Q: What surface of the target does this nanobody cover?

A: The site is a patch of helices and loops on the DUF934 domain-containing protein of Sessilibacter corallicola, mixing aromatic, polar and charged side chains. All structures and binding effects here are computed predictions, not measurements.

Q: Here are the sequences, numbered sequentially rather than by an antibody scheme.

Target: MPKLINNGVLEENVWQTISEPTDVASLPEGKVLLPLAFVQANIDEITISKDNLGIIILPADSAEDSAPLLDKVSVVAFEFQNFMDGRGFSQARIVREELGFKGEVRATGQFIRDQLLYLKRCGFNAFEFGDESVDVEAALASLSDFTEYYQAGVDEPKPLYQRR

Starting binder: QVQLVESGGGLVQAGGSLRLSCAASGYTSSIHTIGWFRQAPGKEREGVAAMGLFDGYPLYADSVKGRFTISRDKGKNTVYLQMDSLKPEDTATYYCAAILKGSRKGEYDHWGQGTQVTVSS

Is the variant with G52L and F54Y, both in CDR2, going to bind the target worse?

A: No, it is predicted to bind far better, and it becomes the reference, the design that later variants build on and are compared with. The starting binder cannot be placed reliably. Now its Leu52 rests against target Gly86, Phe89 and Tyr118, and its Tyr54 against target Arg93. Leucine plausibly supplies a hydrophobic anchor, though this pair alone cannot assign the credit.

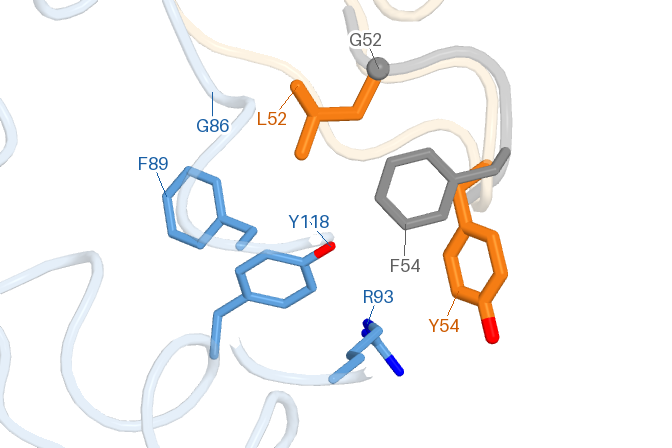
G52L and F54Y near target Gly86, Phe89, Arg93 and Tyr118, with the old binder laid onto the new pose, old side chains gray, new ones orange and target residues blue. Here and below, any dashes link polar atoms that lie close in one sampled model; the text goes by what most predictions agree on, which may be fewer bonds.

Q: Would H32D, in CDR1, leave the binder binding any differently from the reference?

A: Yes, more strongly in the prediction, so it is carried forward. Asp32 keeps histidine's hydrogen bond to target Ser90 and its contact with Arg87, while giving up Gly86. A negative side chain may suit the neighborhood of that arginine, although no salt bridge appears.

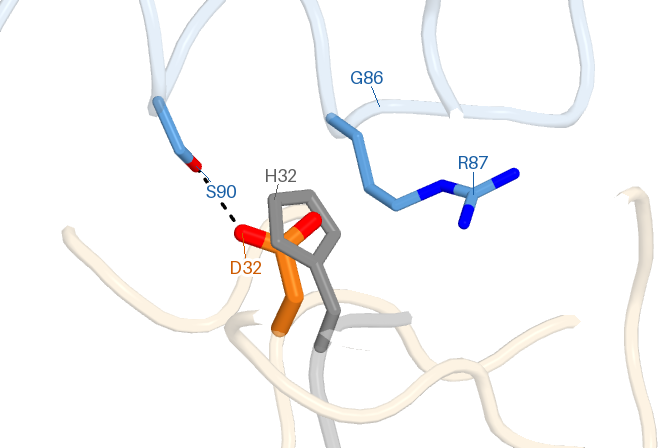
H32D beside target Gly86, Arg87 and Ser90.

Q: Hypothetically, would Y54F together with K105R in CDR3 make binding worse or better?

A: Worse, as modelled, so the reference stays. Phe54 still meets target Arg93, but lacks the hydroxyl. Binder Lys105 makes a backbone hydrogen bond to target Arg87, whereas Arg105 only grazes target Ala60. Either substitution could be responsible.

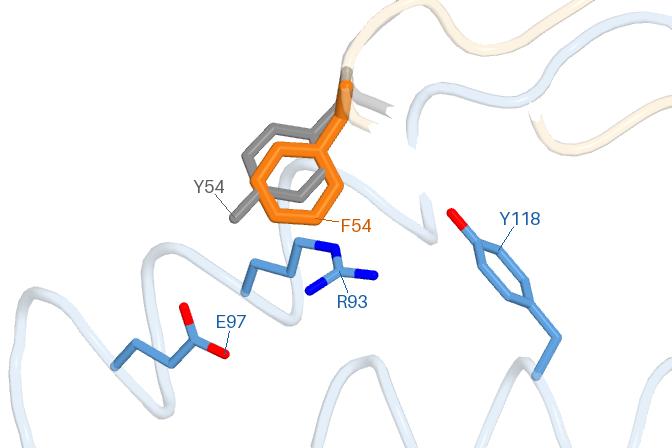
Y54F beside target Arg93, Glu97 and Tyr118.

Q: After Y54E, does the binder bind more or less avidly?

A: Far less avidly, the prediction suggests. Glu54 forms a salt bridge with target Arg93 in place of tyrosine's packing. Apparently a charge pair, which must compete with water, is a poor replacement for a broad ring here.

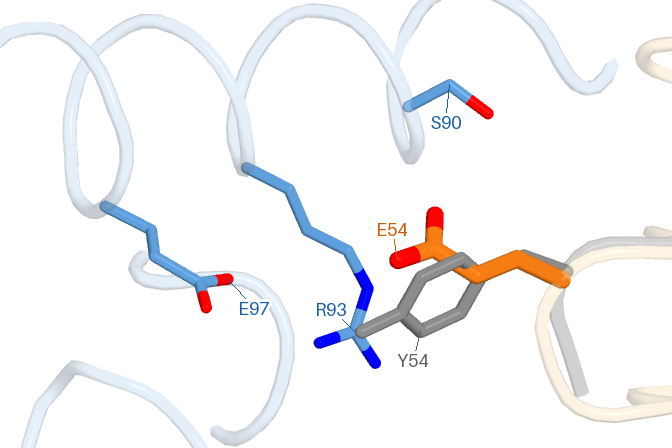
Y54E with target Ser90, Arg93 and Glu97.

Q: Is the Y54R variant going to bind worse?

A: Yes, predicted binding is worse. Arg54 still lies against target Arg93 and gains a salt bridge to target Glu97, but it brings two positive charges close together. That repulsion and the missing ring probably outweigh the gain.

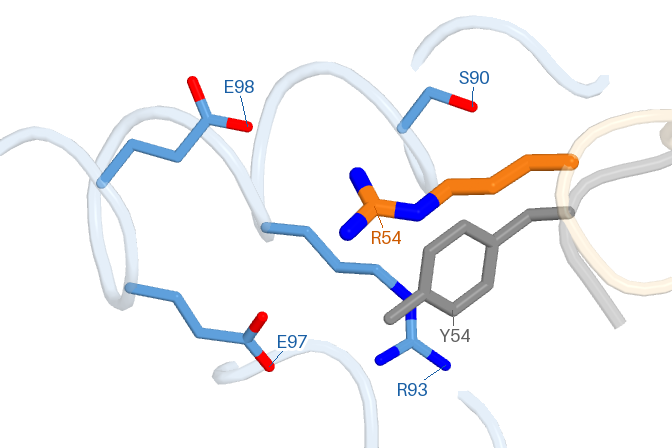
Y54R with target Ser90, Arg93, Glu97 and Glu98.

Q: Would L52S leave it binding any differently?

A: Yes, it is expected to bind far more weakly. Leu52 covers target Gly86, Phe89 and Tyr118, while with serine the binder has no dependable placement. A small polar group presumably cannot fill that largely nonpolar patch.

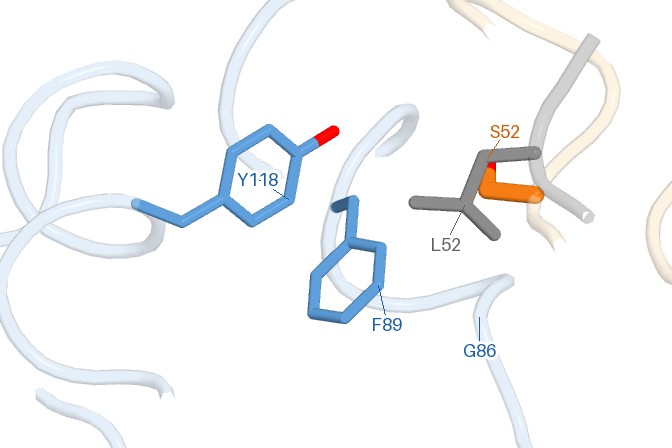
L52S near target Gly86, Phe89 and Tyr118.

Q: Would Y54L make this binder worse at binding or better?

A: Worse, by prediction. Leu54 retains contact with target Arg93, but binder Asp32 loses its packing against target Arg87. Hydrophobicity alone seems insufficient at 54, where a flat ring may better match arginine's flat charged group.

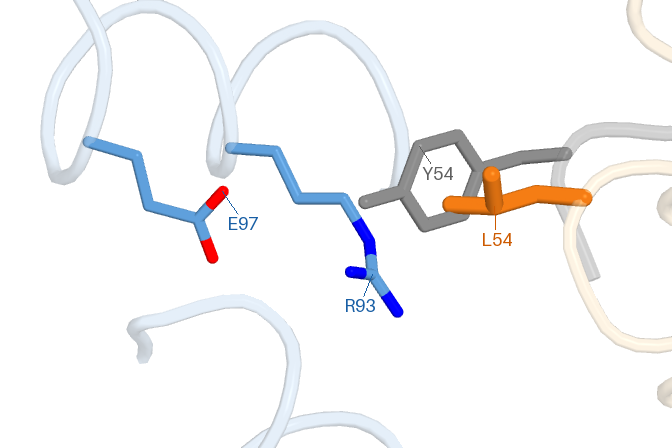
Y54L beside target Arg93 and Glu97.

Q: After L59V in CDR2, is binding more or less avid?

A: Less avid, as computed. Leu59 only brushes target Phe83 and Gln115, and Val59 actually sits more closely against Phe83. The contacts do not explain the decline.

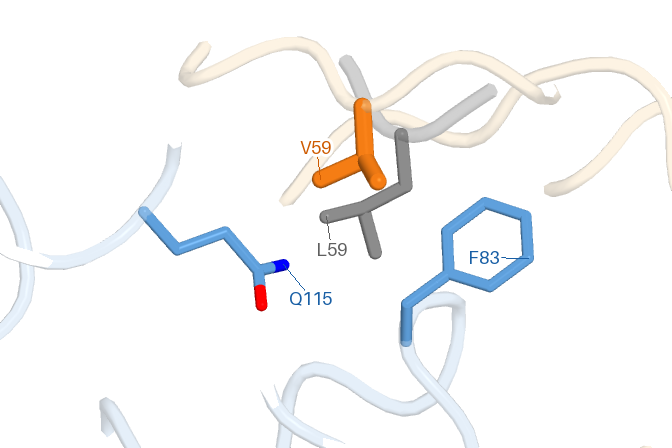
L59V with target Phe83 and Gln115.

Q: Is Y57Q, also in CDR2, going to make binding worse?

A: Yes, far worse in the model. Both tyrosine and glutamine lie against target Tyr118, so simply touching it is not enough. A flexible polar amide probably cannot reproduce the packing between two aromatic rings.

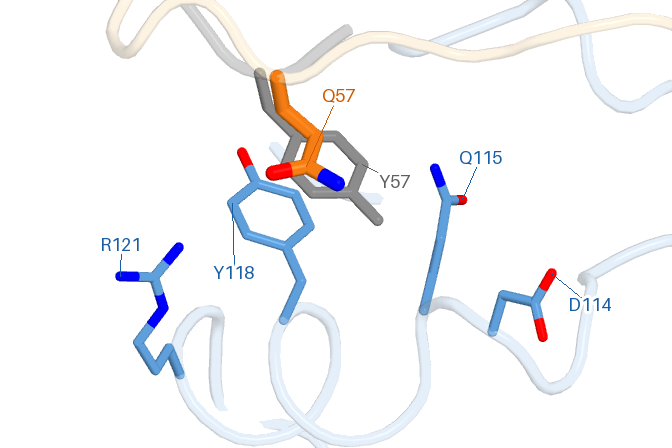
Y57Q among target Asp114, Gln115, Tyr118 and Arg121.

Q: Would L52G leave it binding any differently from the reference?

A: Yes, far more weakly, the prediction says. Glycine offers no side chain to target Gly86, Phe89 and Tyr118, and no trustworthy binding position emerges. This reversion isolates binder Leu52: Tyr54 is not enough without it.

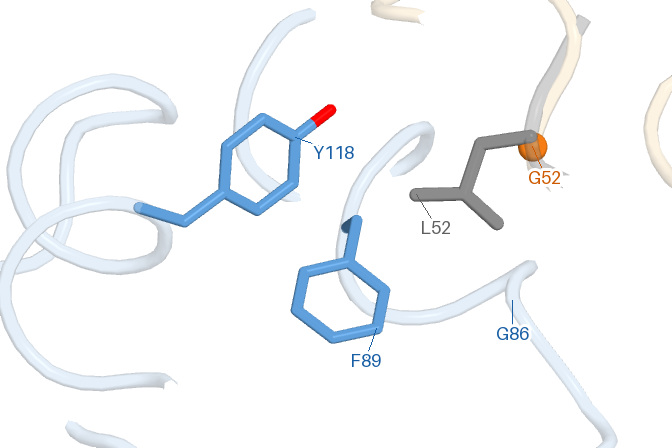
L52G laid onto the earlier design's pose, with target Gly86, Phe89 and Tyr118.

Q: Hypothetically, would K105S make binding worse or better?

A: Better, as predicted, and this variant becomes the reference. Ser105 preserves lysine's backbone hydrogen bond to target Arg87, and binder Leu59 gains contact with target Phe89. Removing a long, positive side chain near that arginine may let the binder settle more comfortably.

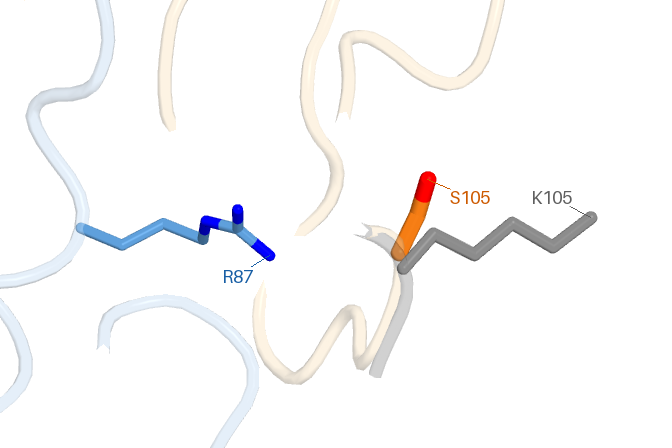
K105S beside target Arg87.

Q: After G106P in CDR3, does it bind more or less avidly?

A: Apparently neither; computed binding is about unchanged, and the reference stays. Glycine and proline both only skim target Arg87, which may explain why a rigid residue is tolerated. Binder Leu59 loses its contact with target Phe89 at no evident cost.

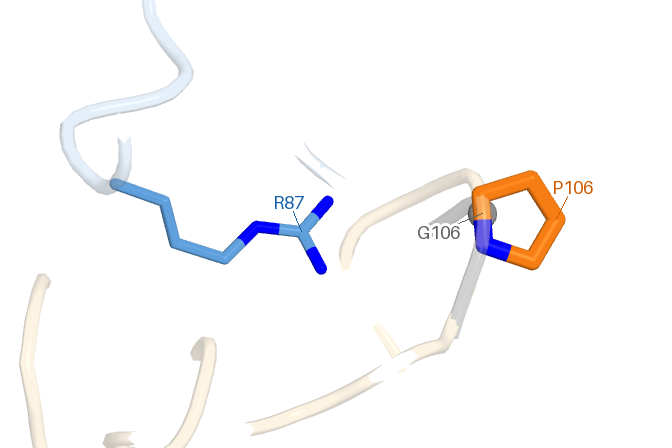
G106P beside target Arg87.

Q: Is the variant with T33N in CDR1 and L52V going to bind worse?

A: Yes, it is predicted to. Thr33 lightly touches target Met84 and Gly86, whereas Asn33 rests on Gly86 and hydrogen-bonds to the target backbone at Gly86 and Arg87. However, Val52 keeps only target Phe89 of leucine's partners, and binder Ser105 loses its backbone bond to Arg87. The losses may outweigh the gains, but neither substitution is tested alone.

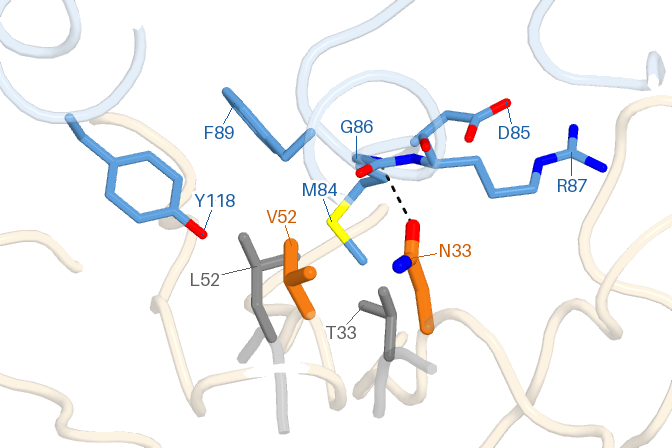
T33N and L52V with target Met84, Asp85, Gly86, Arg87, Phe89 and Tyr118.

Q: Would Y54I leave it binding any differently?

A: Yes, modelled binding is far weaker. Tyrosine lies against target Arg93, which isoleucine hardly reaches. A shorter side chain that branches near the backbone seems poorly shaped for this contact.

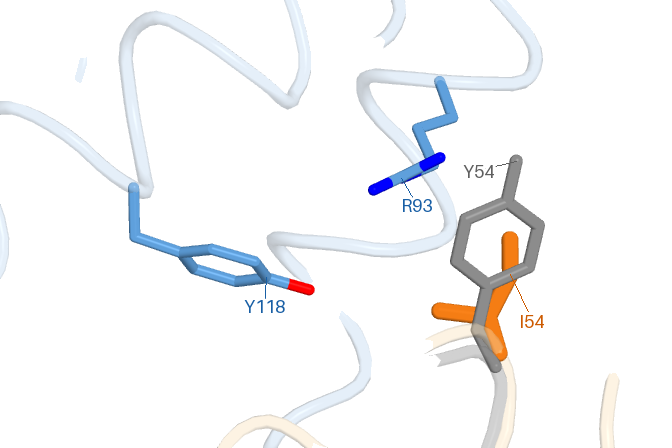
Y54I near target Arg93 and Tyr118.

Q: Would S103D, in CDR3, make binding worse or better?

A: Worse, in the prediction. Asp103 keeps serine's backbone hydrogen bond to target Arg87, but the one from binder Ser105 disappears. The loop may be disturbed, despite a charge that looks complementary to arginine.

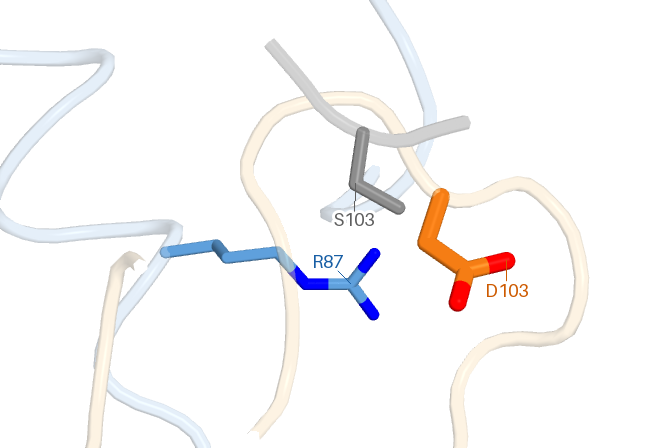
S103D beside target Arg87.

Q: After Y57R, does the binder bind more or less avidly?

A: Far less avidly, as modelled, and it shifts on the target. Arg57 gives up target Tyr118 and merely grazes Asp114 and Leu117. Binder Leu52 leaves target Gly86 and Phe89, binder Asp32 switches its hydrogen bond from target Ser90 to Tyr118, and binder Tyr54 picks up target Tyr118 and Arg121. The ring at 57 may therefore help hold the binder in position.

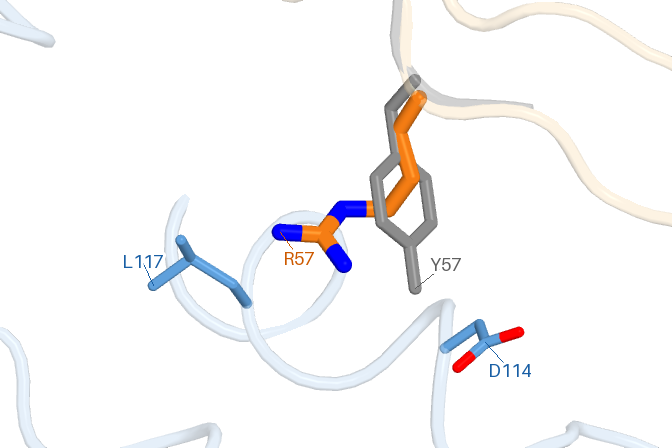
Y57R with target Asp114 and Leu117, the old binder laid onto the new pose.

Q: Is the G106E variant going to bind worse?

A: No, about equally by prediction, so it is not adopted. Glycine brushes target Arg87, and glutamate adds only glancing contacts with target Ala60 and Gln81. As with proline, this suggests a tolerant position at the rim.

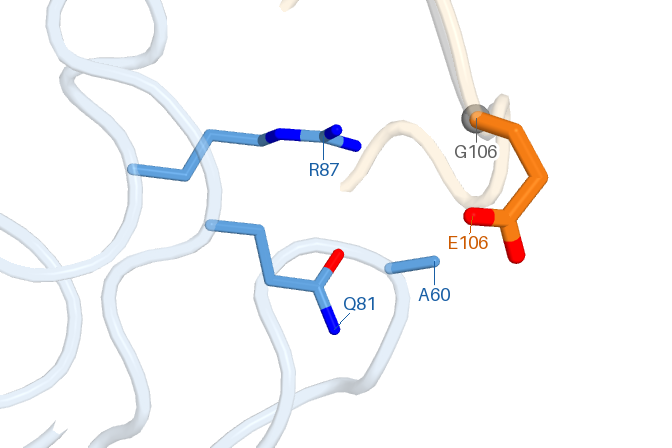
G106E near target Ala60, Gln81 and Arg87.

Q: Which design comes out best overall?

A: The one carrying H32D, G52L, F54Y and K105S. It is predicted to bind far better than the start, with moderate confidence in the modelled interface.

Final binder: QVQLVESGGGLVQAGGSLRLSCAASGYTSSIDTIGWFRQAPGKEREGVAAMLLYDGYPLYADSVKGRFTISRDKGKNTVYLQMDSLKPEDTATYYCAAILKGSRSGEYDHWGQGTQVTVSS

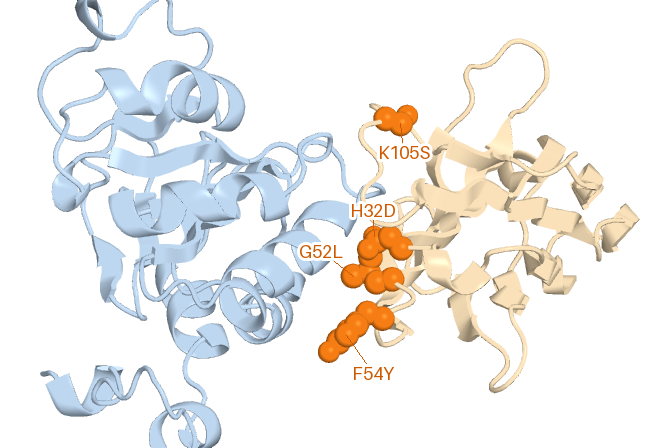
The whole final complex, with the target pale blue, the binder pale orange and side chains that differ from the start as orange spheres.

Q: What does this target want from a binder?

A: The predictions favor a hydrophobic and aromatic CDR2: leucine at 52 to span target Gly86, Phe89 and Tyr118, tyrosine at 54 against target Arg93, and tyrosine at 57 against target Tyr118. They also prefer leucine to valine at 59. On the polar side, they favor aspartate at 32, hydrogen-bonded to target Ser90, and serines at 103 and 105, with backbone hydrogen bonds to target Arg87.

Other modelled contacts are untested by substitution. Binder Asp55 and Arg104 form salt bridges with target Arg93 and Asp65, respectively. Binder Phe37, Ala50 and Tyr108 gather around target Met84, binder Ala61 meets target Phe83, and binder Ile99 lies against target Asp85 and Arg87.

Binder position 106 tolerates proline or glutamate. The predictions argue against shrinking 52, removing the rings at 54 or 57, and assuming that a new salt bridge or hydrogen bond will repay lost packing.